# A minibinder against a RelE/ParE family toxin

Our target is a type II toxin-antitoxin system RelE/ParE family toxin from Gemmatimonas sp.

Target sequence: MPRPVLPTPVADADIADAFAWNEVRVRGHGSDFLAELAATFSFLEEFPGAYLKMRGETRRAVVLRFPYGVFHLVDPDSTSVTGVLHFRRDPPAWPVNTDV

Starting binder: MKKERREKFVKALKVLIEAYKEYYKENGEPFSEEARESFKEILKLTGEKVDVDEDEVDPEKLSDKSLMLLINQFINALLETGDIDYSFVEEILQ

Folding the sequences together gives this model.
């Protein structure tokens, strides 16, 4: 039985923001981003535990071609996507307590 | 995957492997035990024989799935060591 990949409401908003941002920069890049993101979700569905843990149990899958991280948690019956963030835009859950 | 897209990803992984080798030469093994276990899990799932400790990875010979998964794992592991930064990742993924 396939294990679903389930975005949280926050991750859904992240995806919408990423689509809009990329589409504004170059017409068509929003659609290209969604295609790469869909490919990333397919890998998460097929290989849920393959990605390295970054903070606690949260893992990061890199969207190829677009510098975004897909932050996720692997649960027994599903994979929850908790954020979809550009590398240069730190996630709220990402440590912000650095000297820089 | 399309030939042009695969060629781009093959080039990206070659760059990541060279970054790994340069780090290793100066500082020793950059990959944590957790990262190496992740690489082993990929080998099991894809049927590829890939071991960053023993054999040189040949991106030209990887399946499309192994290629994409290993790019991800190299990026994540090398970012954790500080060997590469987000600007480097952006450039190779463009």
């Amino acid at each position: 039985m396939p294990r679903p990949v389930l975005p949280t409401p926050v991750a859904d908003a992240d995806i919408a923001d990423a689509f809009a941002w990329n589409e504004v920069r170059v017409r068509g890049h929003g659609s290209d981003f969604l295609a790469e993101l869909a490919a990333t979700f397919s890998f998460l569905e097929e290989f849920p535990g393959a990605y390295l843990k970054m903070r606690g149990e949260t893992r990061r899958a890199v969207v190829l071609r677009f510098p975004y991280g897909v932050f996720h948690l692997v649960d027994p019956d599903s994979t929850s996507v908790t954020g979809v963030l550009h590398f240069r835009r730190d996630p709220p859950a990402w440590p912000v307590n650095t000297d820089v | 995957m399309k030939k042009e897209r695969r060629e781009k990803f093959v080039k990206a992984l070659k760059v990541l492997i060279e970054a790994y080798k340069e780090y290793y030469k100066e500082n020793g093994e950059p990959f944590s035990e957790e990262a190496r276990e992740s690489f082993k899990e990929i080998l099991k799932l894809t049927g590829e024989k890939v071991d960053v400790d023993e054999d040189e990875v040949d991106p030209e010979k990887l399946s499309d799935k192994s290629l994409m998964l290993l790019i991800n794992q190299f990026i994540n592991a090398l970012l954790e060591t500080g060997d590469i930064d987000y600007s480097f990742v952006e450039e190779i993924l463009q």

Every structure and binding outcome here is a prediction from modeled complexes, not a measurement.

## Helix 4 beside target Leu64

We begin with Leu93→Tyr in the binder. The predicted outcome is essentially no change in affinity. Leucine rests against target Leu64, and tyrosine keeps that contact while reaching target Arg65 and hydrogen-bonding to its backbone. The added contacts bring no clear benefit, so the starting design remains the running best.

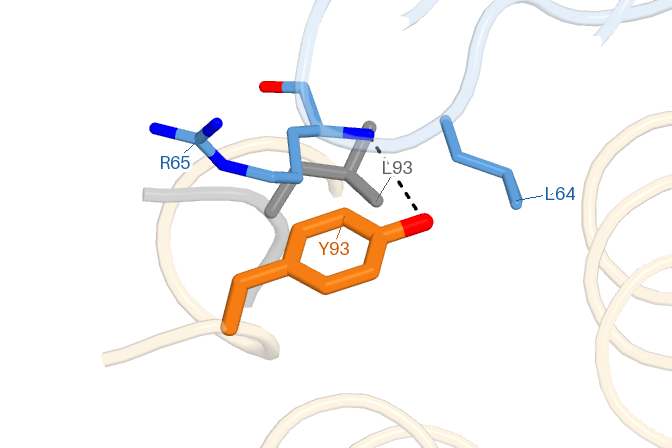
Leu93→Tyr near target Leu64 and Arg65, with the old binder laid onto the new pose, the old side chain gray, the new one orange and target residues blue. In every panel, a dashed line is a polar contact in that particular model; the text follows the consensus of the predictions, so the two can differ.

## Around target Leu52 and the binder's nearby loop

If we make Ala35→Glu/Gln73→Glu, binding will probably stay about the same. Both glutamates, on helices 2 and 3, lie against target Leu52, but position 73 gives up its hydrogen bond to the backbone of target Ala50. Gain and loss may cancel, and we keep neither substitution.

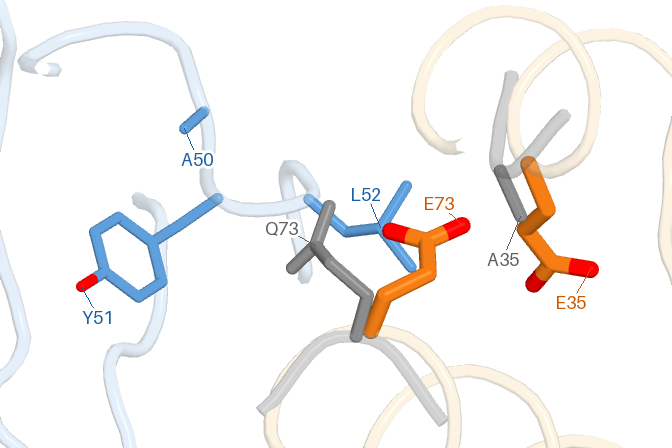
Ala35→Glu/Gln73→Glu with target Ala50, Tyr51 and Leu52.

Next comes Ser38→Thr, and predicted affinity improves greatly. On helix 2, serine only grazes target Ala50 and Leu52, whereas threonine settles against target Tyr51 and Leu52. Its extra methyl group plausibly fills space on this hydrophobic loop without sacrificing the hydroxyl. Binder Ile42 also gains contact with target Ala50. This becomes the running best.

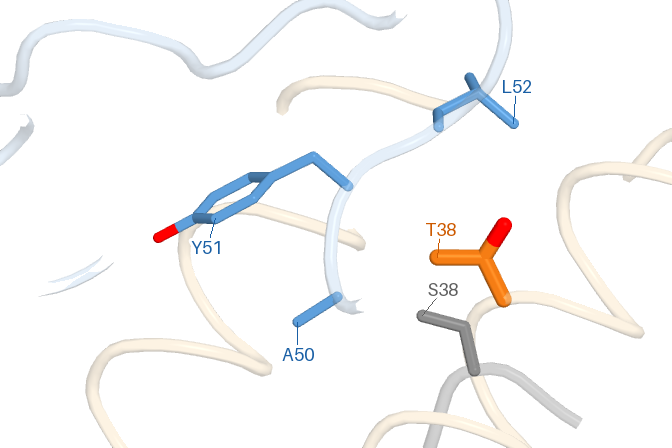
Ser38→Thr with target Ala50, Tyr51 and Leu52.

Following Asp83→Lys, the binder is expected to bind more weakly. Neither side chain at this loop position touches the target steadily. The charge reversal may act indirectly, since binder Thr38 shifts from target Tyr51 to Ala50. We keep aspartate.

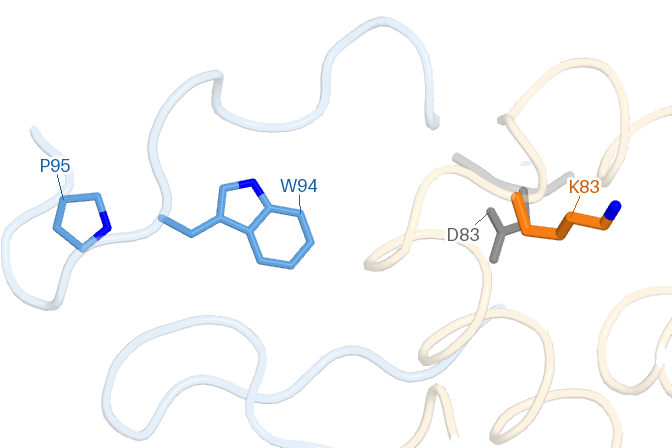
Asp83→Lys with target Trp94 and Pro95.

## Helix 2 along the target's loop

Now take Glu34→Asp. The prediction is a large loss of affinity. Glutamate lies against target Lys53, while aspartate, with the same charge but one methylene fewer, makes no lasting contact. Reach therefore seems to matter here, and glutamate stays.

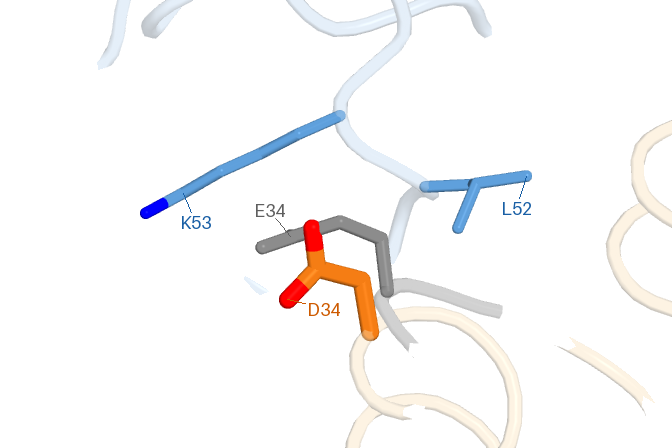
Glu34→Asp with target Leu52 and Lys53.

If we make Glu41→Ser, binding will probably suffer. Glutamate only brushes target Gly49, and serine loses even that. Nearby, binder Thr38 lets go of target Tyr51, and binder Ile42 of target Ala50, so the cost may lie in how helix 2 sits. We discard the substitution.

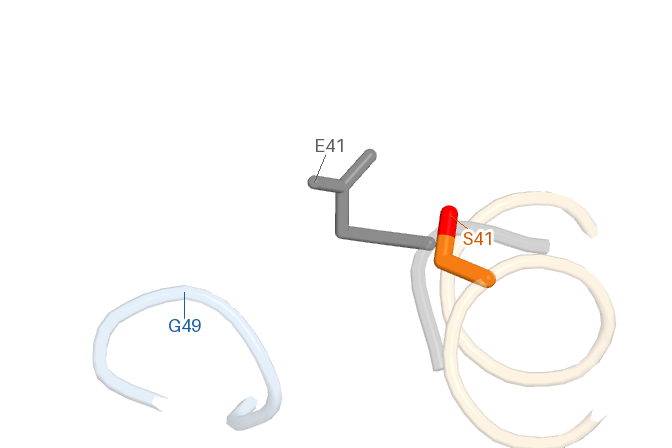
Glu41→Ser with target Gly49.

## Helix 3 and its neighbors

We turn to Thr46→Met/Asn72→Ile, and predicted affinity falls sharply. In the running best, Thr46 on helix 2 has no steady partner, but Asn72 on helix 3 nestles against target Tyr51 and Val62 and hydrogen-bonds to the Val62 backbone. An isoleucine side chain cannot make that bond. This is a plausible cause, but the variant cannot be placed reliably on the target, and we cannot separate its substitutions. Both are dropped.

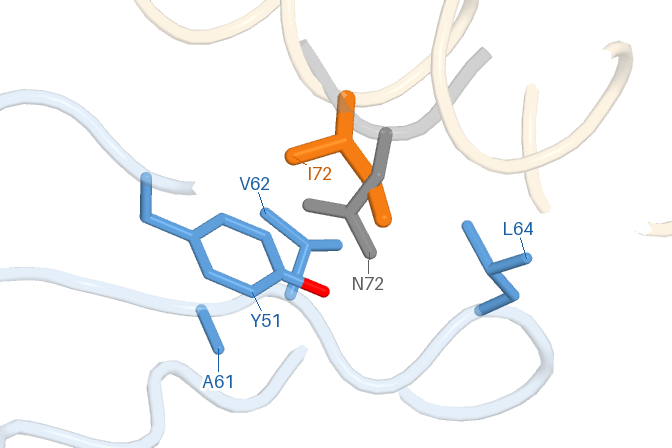
Asn72→Ile with target Tyr51, Ala61, Val62 and Leu64.

After Ile42→Ala/Leu79→Val, modeled binding is weaker. Alanine on helix 2 still touches target Ala50. On helix 3, valine loses leucine's contact with target Phe87 and only skims Arg60. Trimming either side chain could reduce hydrophobic burial, and we retain the larger pair.

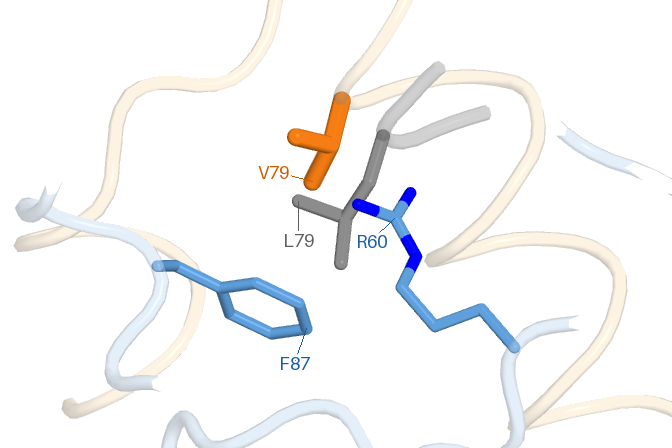
Leu79→Val with target Arg60 and Phe87.

For Thr81→Val, the predicted outcome is a loss of affinity. This exchanges a hydroxyl for a methyl on helix 3, but neither residue holds a target contact, so the contacts offer no clear explanation. Threonine stays.

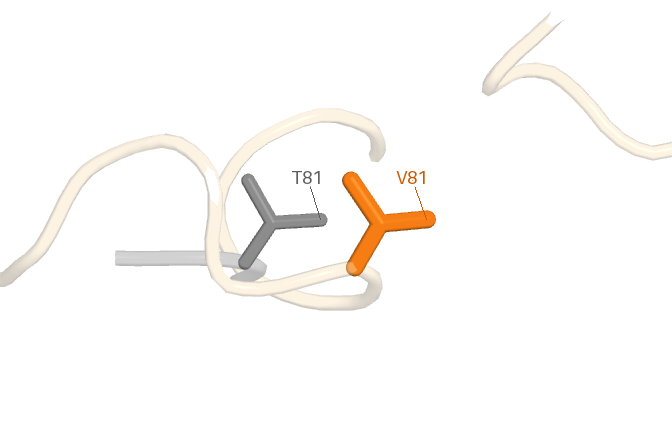
Thr81→Val, with no target residue close enough to draw.

Were we to adopt Leu79→His/Glu80→Gln, binding would probably be badly compromised. Position 79 trades target Phe87 for contact and a hydrogen bond with Arg60, while position 80 moves from target Leu52 to Met54. Both replacements of Leu79 have now lost Phe87, suggesting that leucine suits that ring, though neither is tested alone. The running best stands.

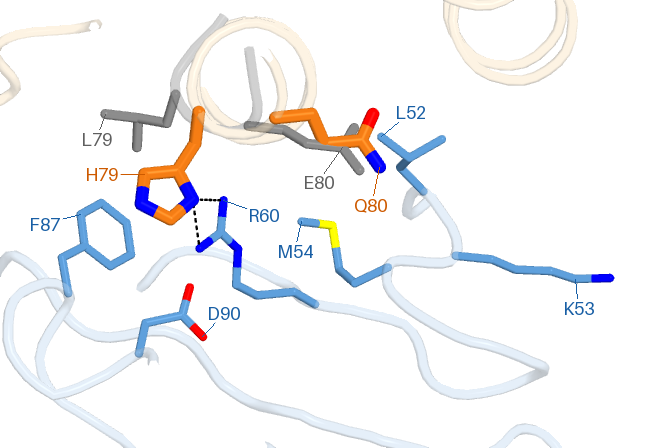
Leu79→His/Glu80→Gln with target Leu52, Met54, Arg60 and Phe87 among the residues drawn.

Next is Leu69→Ile/Tyr86→Pro, and computed affinity is much worse. Isoleucine on helix 3 keeps target Phe43 but exchanges Phe47 and Tyr51 for Ala50. On helix 4, tyrosine hydrogen-bonds to the backbone of target Arg65 and Phe66 and touches Phe66, Pro67 and Phe87, whereas proline keeps only Phe87. The binder also shifts on the target. Lost aromatic contacts and proline's tendency to disturb helices could both contribute, and we take neither substitution.

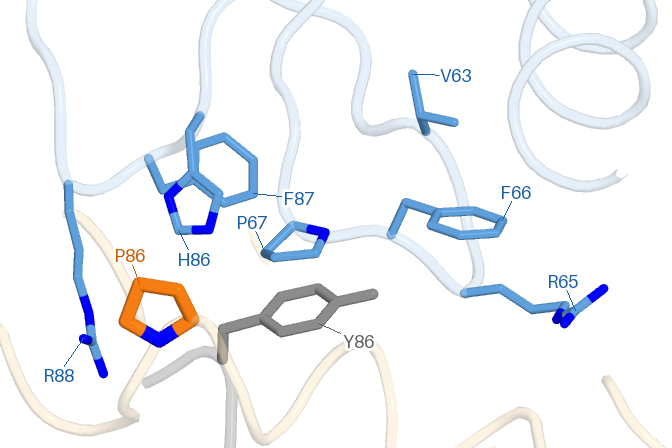
Tyr86→Pro with target residues including Arg65, Phe66, Pro67 and Phe87.

## The rim near target Leu52 and Lys53

Following Ala77→Ile, the binder is predicted to bind about as strongly as before. Both side chains merely graze target Leu52 from helix 3, so the added bulk apparently finds nothing to fill. We keep alanine.

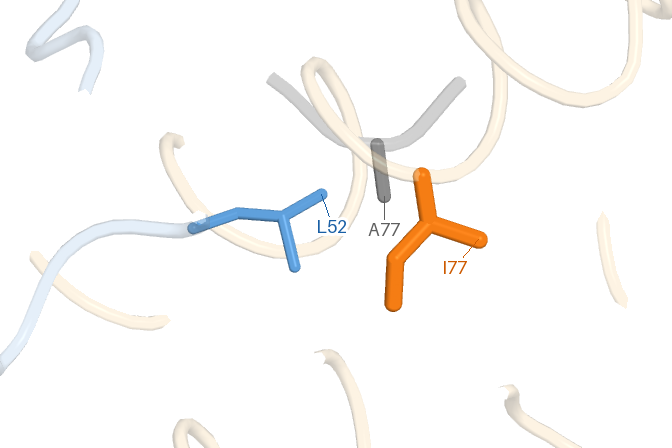
Ala77→Ile with target Leu52.

Consider Glu34→Ser/Thr81→Ile. The prediction is reduced affinity. Serine only brushes target Leu52 and Lys53, and position 81 still has no steady partner. This fits a need for reach at position 34, but replacing Thr81 with valine is unfavorable by itself, so either substitution could be responsible. Neither goes forward.

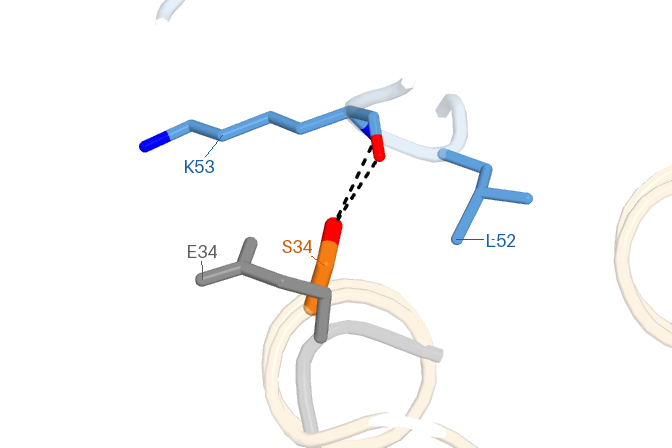
Glu34→Ser with target Leu52 and Lys53.

## Helix 3 and the loop before it

If we make Asn72→Arg/Glu80→Ala, binding will probably be far weaker. Asparagine fits against target Tyr51 and Val62, and glutamate against Leu52, but the variant yields no trustworthy arrangement to compare. Both trials that replace Asn72 end this way, which suggests a site suited to a compact hydrogen-bonding amide, although each carries another substitution. We set this pair aside.

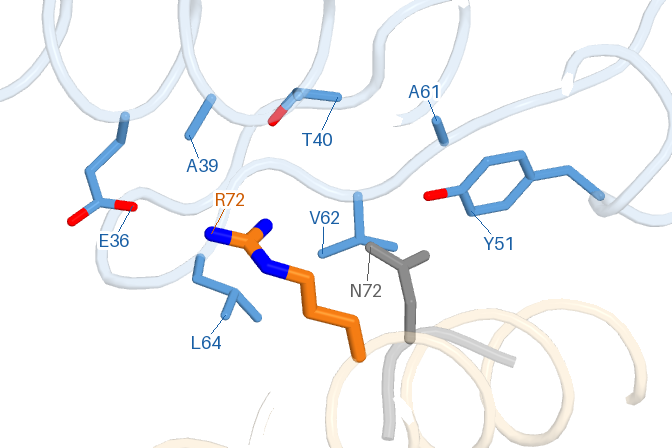
Asn72→Arg with target residues including Tyr51, Ala61, Val62 and Leu64.

We move to Glu54→Pro, and predicted affinity improves. Neither residue in this binder loop makes steady contact with the target. Elsewhere, binder Thr46 gains target Phe47, binder Ala35 gains target Leu52, and binder Asn72 gains target Ala61. Proline may stiffen the loop and help seat the helices, though the contacts cannot establish that. Pro54 joins Thr38 in the running best.

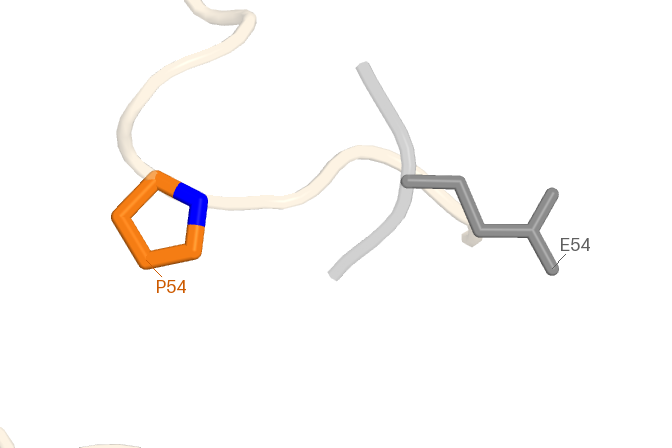
Glu54→Pro, with the old binder laid onto the new pose and no target residue close enough to draw.

Following Met68→Leu/Gln73→Leu, the binder is expected to bind more strongly. Leu68 preserves methionine's contacts with target Phe43 and Leu64, while Leu73 rests against target Leu52, which glutamine hardly reaches. Glutamate at 73 also touches Leu52 in our earlier, neutral pair, so a nonpolar side chain may be what helps. We cannot credit either leucine alone, and both enter the running best.

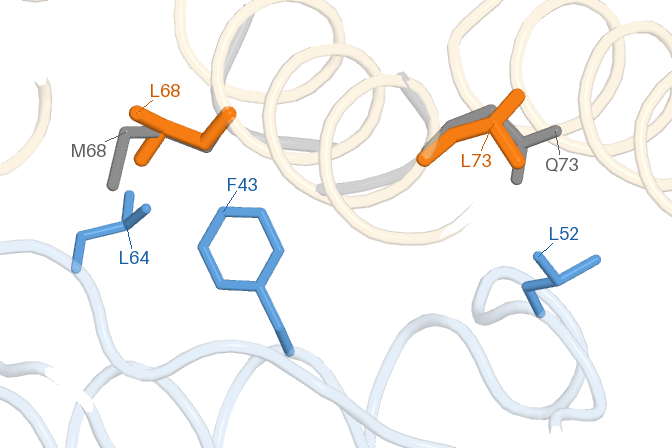
Met68→Leu/Gln73→Leu with target Phe43, Leu52 and Leu64.

## The whole interface

The best design overall carries Ser38→Thr/Glu54→Pro/Met68→Leu/Gln73→Leu, and its predicted binding is far better than that of the start.

Final binder: MKKERREKFVKALKVLIEAYKEYYKENGEPFSEEARETFKEILKLTGEKVDVDPDEVDPEKLSDKSLLLLINLFINALLETGDIDYSFVEEILQ

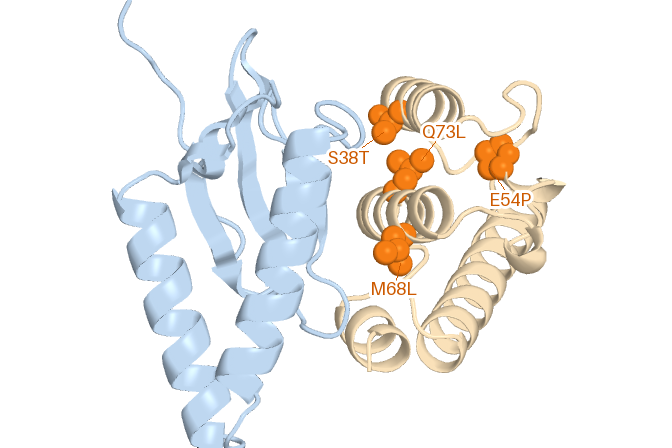
The final complex, with the target pale blue, the binder pale orange and side chains that differ from the start as orange spheres.

So what does this target want? The predictions favor a hydrophobic face on helix 3, with binder leucines 68, 69 and 73 covering target Phe43, Phe47, Tyr51, Leu52 and Leu64. Beside them, binder Asn72 and Asn76 offer compact amides to the backbone of target Val62 and Arg60. Helix 2 does best with threonine at 38 against the target's Tyr51 loop and the reach of glutamate at 34, while the following binder loop favors proline at 54. On helix 4, Tyr86 meets target Phe87. Binder Arg5, Lys65 and Glu90 form modeled salt bridges with target Glu36, Glu46 and Arg88, though no trial tests them.

The predictions argue against shortening binder Glu34 or Glu41, making Thr81 hydrophobic, or reversing the charge of Asp83. Paired substitutions also caution, less conclusively, against replacing binder Asn72, Leu69, Leu79 or Tyr86. Extra bulk at 77 or 93 brings no predicted gain, while a single well-placed methyl at 38 brings the largest.